Refining a minibinder against Thermicanus Mini-ribonuclease 3

A tyrosine stands out on one helix of Mini-ribonuclease 3 from Thermicanus, offering a binder both a ring to lean on and a hydroxyl for hydrogen bonding. Around it lie aliphatic side chains, a group of acidic residues and a flanking loop. Every structure and binding effect described here is a model's prediction, presumably a reasonable guess, but never a measurement.

Target sequence: MEGYFHKNPLERNPALLNALTLAYLGDSIYEVYVRYALIAQGKVNPHRLHREAIRFVAAKGQSRQLERIKEELTTEEEAIVRRARNSKPNHSPKHTVVKDYLQATAFEALISYLFLTGKKERMEELIDLGIKEILKEAESK

Starting binder, 67 residues: GYIEIMHLARRIFRDYGLSPSDQQKVMRRFRRYYRAFREDGPDDDDDGYQEDLIYLLLAAIEEVLSQ

Modelled complex:
Amino acid sequence: MEGYFHKNPLERNPALLNALTLAYLGDSIYEVYVRYALIAQGKVNPHRLHREAIRFVAAKGQSRQLERIKEELTTEEEAIVRRARNSKPNHSPKHTVVKDYLQATAFEALISYLFLTGKKERMEELIDLGIKEILKEAESK
Amino acid sequence: GYIEIMHLARRIFRDYGLSPSDQQKVMRRFRRYYRAFREDGPDDDDDGYQEDLIYLLLAAIEEVLSQ
């Protein structure tokens, strides 16, 4: 069904992988969709493509995307996000930038989890929601 | 693990737009902080481990950029 990944399956349940290991893969997966979306719009020349992609793949951008989609998450997806933040109950980081990095890890881990468990359509739905909202904000400025 | 730390560092370095030279300086300082952290700090599996790594990286960045 998924070709390469079917032929080269993981030995472990993706839900049991370390959150940063999941995020390591999820960073690359998400960036593919971001780069494609920018190219498809035709608004970004090659010299600025990397800079424009950063708005989406930087921790602040990913943190915003997680916040925008969190009400759409299933109980299963919420559990992955909560585990990936690796935060103590009722704890909020003092520094806003630290919160953004924890949120970015959780977002990337969720993307990776959905990809690795064969939920590509669901993954793409969540990615599309976030990308559309960020592009919408840029247009209204 | 090493890969996890490097992914986190790469993401932060990208956000800050650090030059390759500054990235090397930051990693040198981070490794010193990390050795001390590991000797007296929590295990990889502890709650808040990722948050602590982020604070160590940010402290190293602040040190390098303030020079």

That tyrosine is the target's Tyr101, met at the start by the binder's Ile12 and Asp15 from helix 1 and Ile54 from helix 3. Each variant makes one or more swaps in the binder and is compared with the reference, the best design so far.

A59R leaves predicted binding unchanged. Neither alanine nor arginine at this helix 3 position touches the target consistently, so the new charge has no partner there. The binder's Tyr55 slips off the target's Val98 at no evident cost.

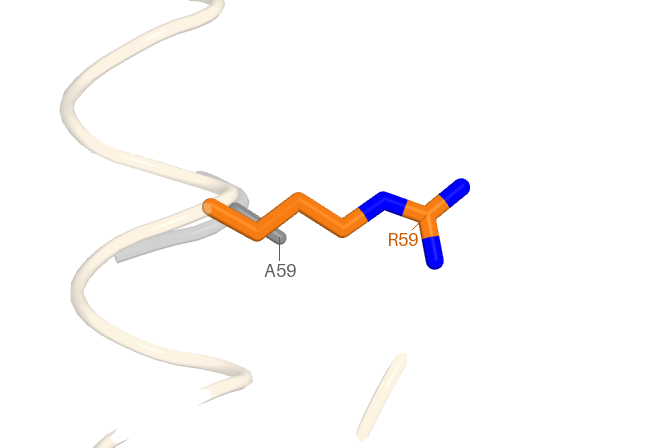
A59R, with the old side chain in gray and the new in orange; target residues, blue in these close-ups, are too distant to appear here. Here and below, any dashes link polar atoms that lie close in one sampled model; only those that persist from model to model count as bonds in the text.

With E4F, in helix 1, the calculation shows no real preference. Phenylalanine keeps the glutamate's contact with the target's Leu20 but cannot hydrogen-bond to Thr21, and the binder's His7 loses a bond to the target backbone. Better nonpolar contact may offset these losses.

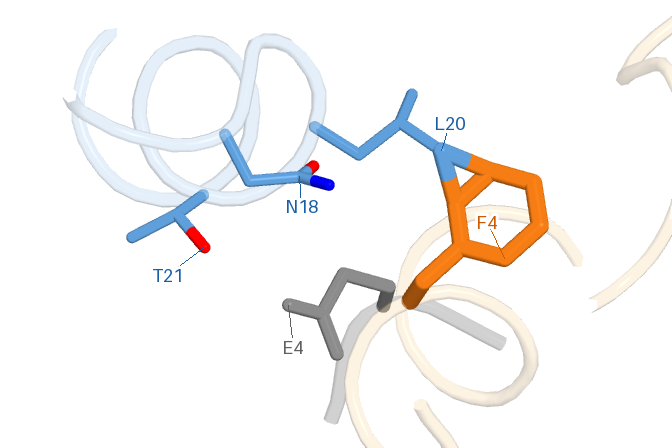
E4F beside the target's Asn18, Leu20 and Thr21.

E62K makes no appreciable difference to computed binding. This helix 3 position has no lasting contact with the target in either form, which probably explains why reversing its charge is tolerated.

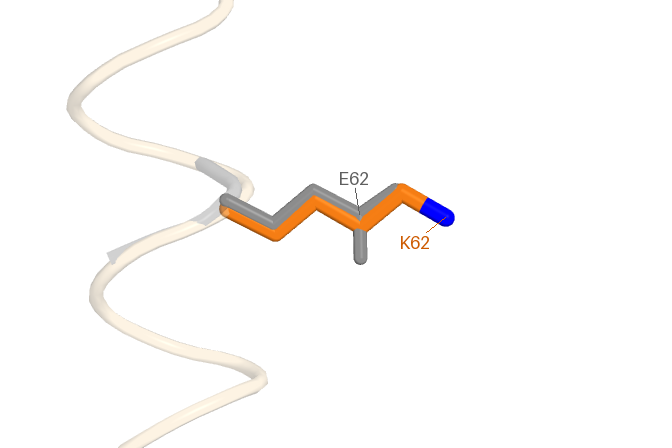
E62K, with no target residue near enough to draw.

H7R is disfavored by the calculation. In helix 1, the histidine rests against the target's Ala23, Tyr24 and Asp27 and hydrogen-bonds to Glu108 and the Ala23 backbone. Arginine might seem suited to those acids, yet the model cannot place this variant with confidence. A long, flexible chain may fit the spot less well than a compact ring.

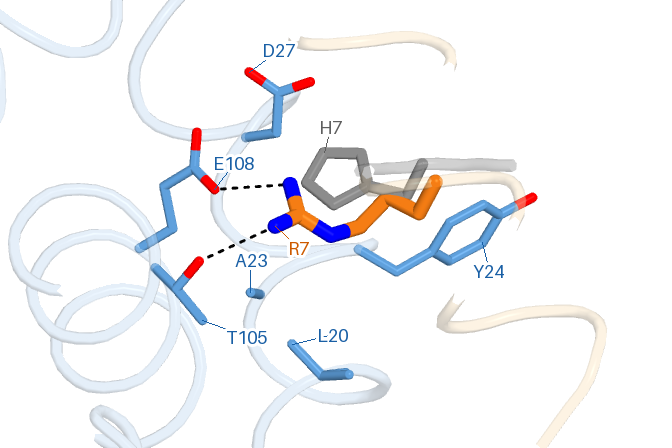
H7R among the target's Leu20, Ala23, Tyr24, Asp27 and Glu108.

D47E comes out level in the prediction. The longer acid reaches from a binder loop to the target's Pro89, where aspartate had no regular contact, while the binder's His7 loses its bond to the target's Ala23 backbone. The starting design remains the reference.

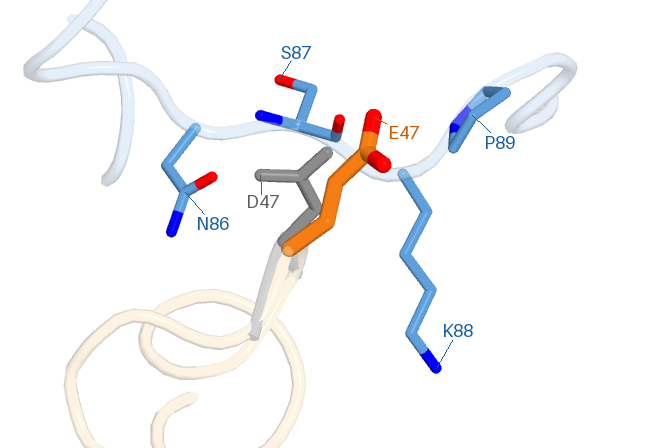
D47E near the target loop from Asn86 to Pro89.

H7F improves predicted binding and becomes the reference. Phenylalanine gives up the histidine's hydrogen bonds, keeps its contacts with the target's Ala23, Tyr24 and Asp27, and adds Leu20. Together with the arginine result, this suggests that a ring covering nonpolar surface matters more here than polar pairing.

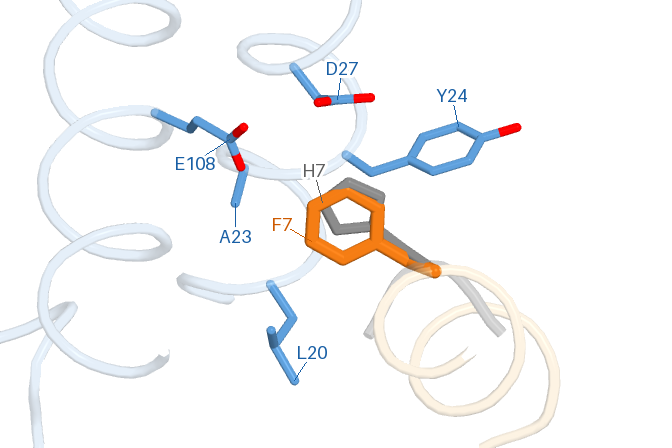
H7F with the target's Leu20, Ala23, Tyr24, Asp27 and Glu108.

L58A sends computed binding sharply down. The leucine, in helix 3, lies against the target's Val97, and with alanine the model finds no reliable arrangement of the complex. A methyl group is probably too short to maintain this hydrophobic contact.

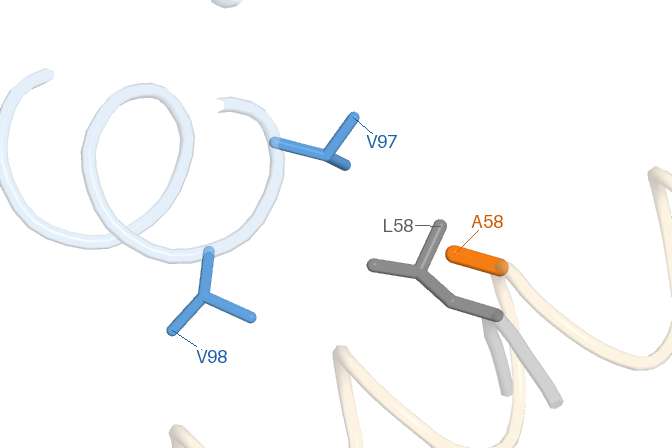
L58A opposite the target's Val97 and Val98.

L58Y also comes out far behind in the prediction, again with no trustworthy placement. Extra bulk is thus no substitute for leucine's contact with the target's Val97. The position appears to need an aliphatic side chain of moderate size, so Leu58 stays.

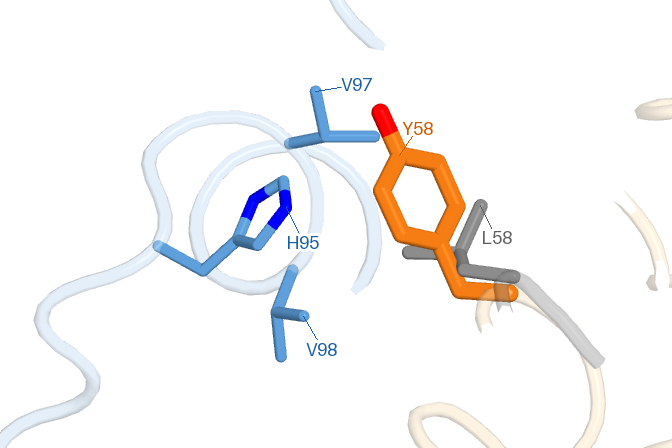
L58Y, laid onto the reference's pose, near the target's His95, Val97 and Val98.

With E51I, the modelled interface deteriorates. The glutamate in helix 3 hydrogen-bonds to the target's His91 and touches Pro93, Val98 and Leu102. Isoleucine retains only Val98 and Leu102, so losing the hold on the target's loop is the likely cost.

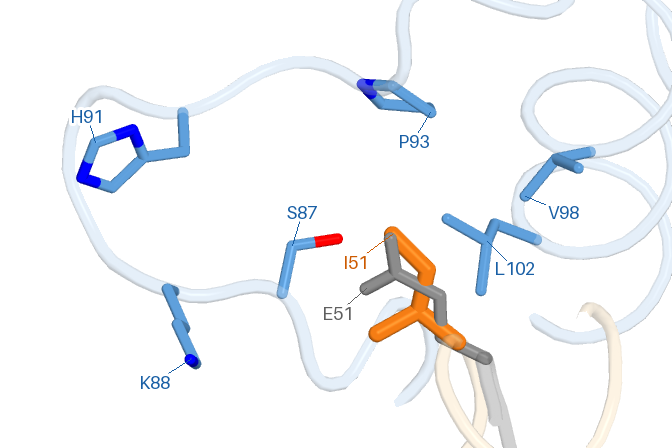
E51I with the target's His91, Pro93, Val98 and Leu102.

I3F is favored by the calculation and is carried forward. In the reference, the isoleucine near the start of helix 1 makes no persistent contact, whereas phenylalanine spans the target's Leu20, Thr21 and Tyr24. The added coverage seems to outweigh losses nearby, where the binder's Phe7 leaves the target's Asp27 and its Arg14 loses a salt bridge to Glu31.

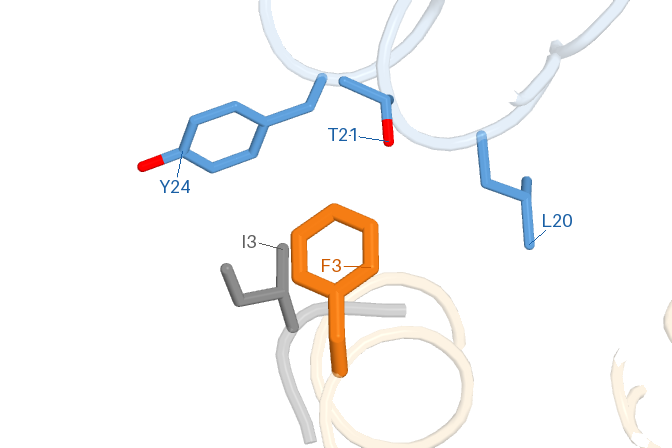
I3F against the target's Leu20, Thr21 and Tyr24.

I12F raises computed binding again, giving a new reference. The helix 1 isoleucine touches the target's Tyr101, and phenylalanine extends that contact to Val97, plausibly burying more nonpolar surface. The binder's Arg14 also gains a hydrogen bond to the target's Val57 backbone and its Leu58 reaches His95, although its Asp15 no longer leans on Tyr101.

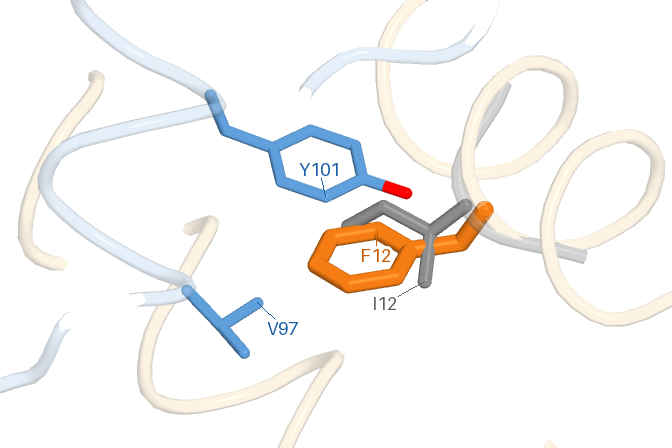
I12F beside the target's Val97 and Tyr101.

L58A, tried on this newer reference, reduces predicted binding, though less severely than before. Leucine now meets the target's His95 and Val97, while alanine only grazes Val97. The binder's Arg14 and Glu51 pick up contacts and its Asp47 loses one, but these shifts apparently cannot replace the leucine.

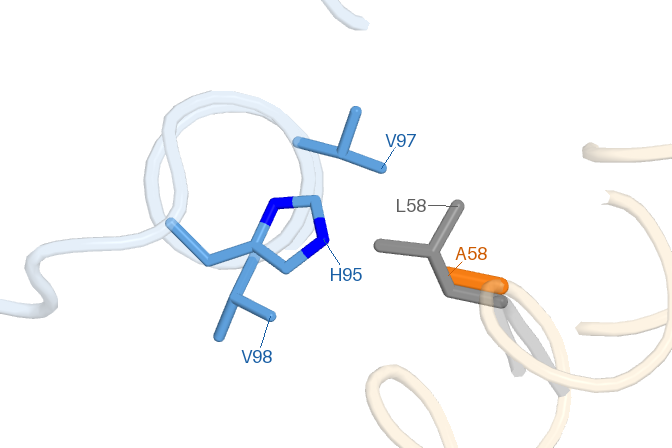
L58A facing the target's His95, Val97 and Val98.

R10Y+Y55E comes out ahead in the prediction, and both swaps are kept. In helix 1, Arg10 has by now lost its initial salt bridge to the target's Asp27, and tyrosine merely brushes that residue. In helix 3, Glu55 keeps the old tyrosine's contact with the target's Val98 but drops His95.

Elsewhere, the binder's Phe7, Leu8 and Arg14 settle against the target's Asp27, Leu20 and Ile54, respectively, while its Arg11 and Asp47 lose contacts with Ala104 and Pro89. The swapped residues' own contacts do not explain the gain, and neither swap can be credited alone.

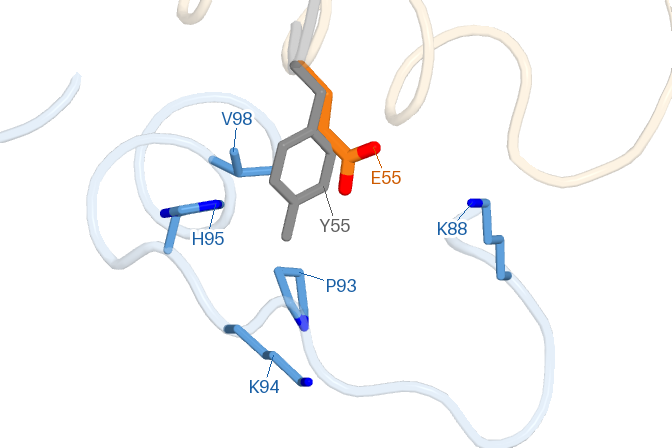
Y55E, one swap of the pair, near the target's Lys94, His95 and Val98.

Q50Y+L58A is disfavored by the calculation. Gln50, in helix 3, hydrogen-bonds to the target's Thr105 and Arg85 backbone while touching Leu20, Leu102 and Thr105. Tyrosine keeps only Leu20 and finds a bond to Asn18, and Ala58 touches the target's His95 but not Val97. The binder's Phe12 also leaves Val97 and its Glu51 loses the bond to His91, though its Glu55 picks up the target's Lys94. Either swap could contribute to the decline.

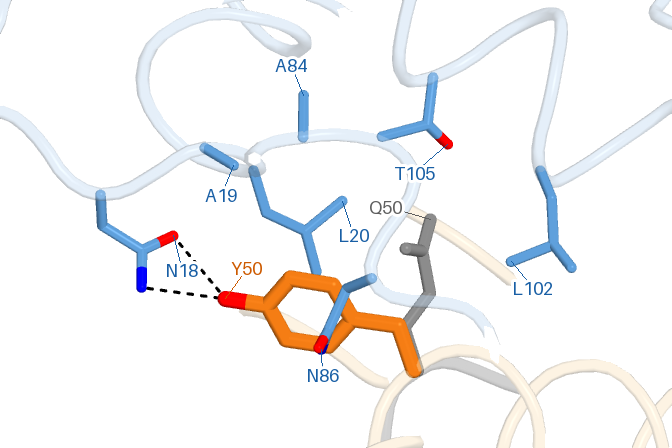
Q50Y, from the paired variant, among the target's Asn18, Leu20, Leu102 and Thr105.

Q50Y on its own lowers computed binding too, so it is unfavorable even with Leu58 intact. The tyrosine touches only the target's Leu20, and both of the glutamine's hydrogen bonds are gone. A slim amide seems to bridge the target's Thr105 and Arg85 backbone in a way the bulky ring cannot.

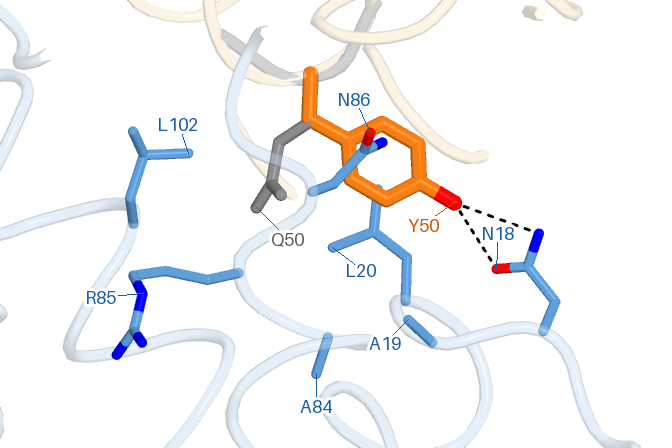
Q50Y alone, near the target's Leu20, Arg85 and Leu102.

R31N has no clear effect on predicted binding. Both arginine and asparagine at this helix 2 position stay clear of the target, so removing the charge changes little.

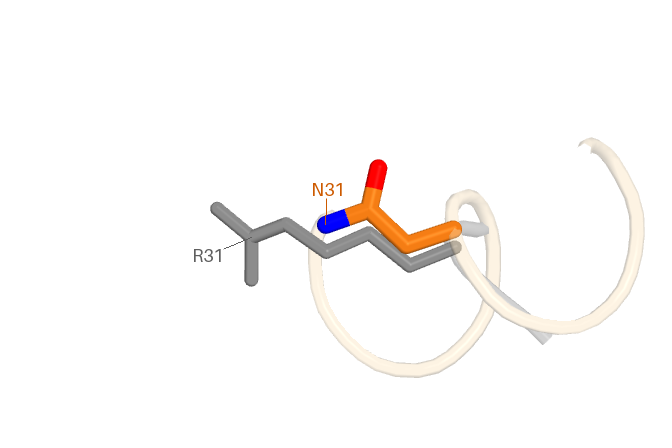
R31N, with no target residue in drawing range.

G17E leaves the modelled interface about as good as before. Glutamate reaches from a binder loop to the target's Ile54, which glycine did not engage. However, the binder's Arg14 loses its contact with that same residue, and its Gln50 loses the bond to the target's Arg85 backbone. The changes may simply cancel, and the reference stands.

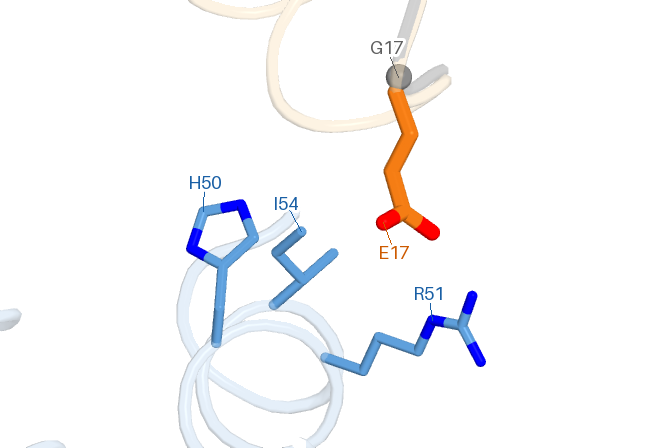
G17E near the target's His50, Arg51 and Ile54.

The best design overall carries I3F+H7F+R10Y+I12F+Y55E. Its predicted binding is far better than that of the starting design, and the interface is modelled with confidence.

Final binder: GYFEIMFLAYRFFRDYGLSPSDQQKVMRRFRRYYRAFREDGPDDDDDGYQEDLIELLLAAIEEVLSQ

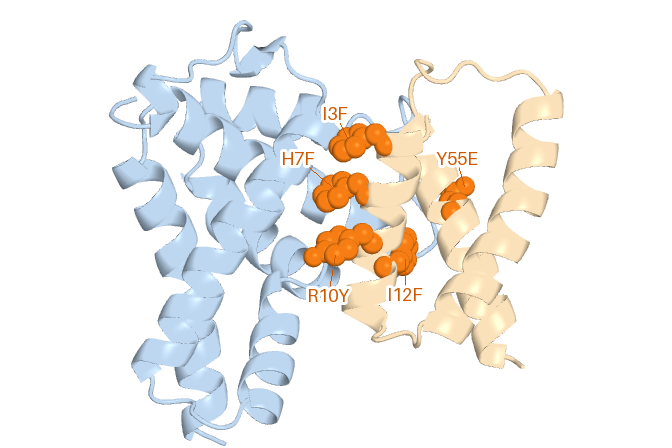
The final complex, with the target in pale blue, the binder in pale orange and the side chains that differ from the start as orange spheres.

Against this target, the predictions favor aromatic rings on helix 1, with Phe3 and Phe7 covering the target's Leu20 and Tyr24, and Phe12 meeting Val97 and Tyr101. Beside them, the binder's Arg11 pairs with the target's Glu108, its Arg14 with Asp27 and Glu31, and its Asp15 hydrogen-bonds to Tyr101 and the Ala59 backbone. These charged residues carry much of the modelled interface, though none was swapped.

On helix 3, the predictions favor glutamine at 50 for the target's Thr105 and Arg85 backbone, glutamate at 51 for His91, and leucine at 58 for His95 and Val97. The binder's Ile54, also untested, adds hydrophobic contact with the target's Val98, Tyr101 and Leu102, and its Asp52 forms a salt bridge with Lys88. Tyr10 and Glu55 are supported only as a pair.

The calculations argue against arginine at binder position 7, tyrosine at 50, isoleucine at 51, and either alanine or tyrosine at 58. The swaps tried at 4, at loop positions 17 and 47, and at the noncontacting positions 31, 59 and 62 bring no predicted gain.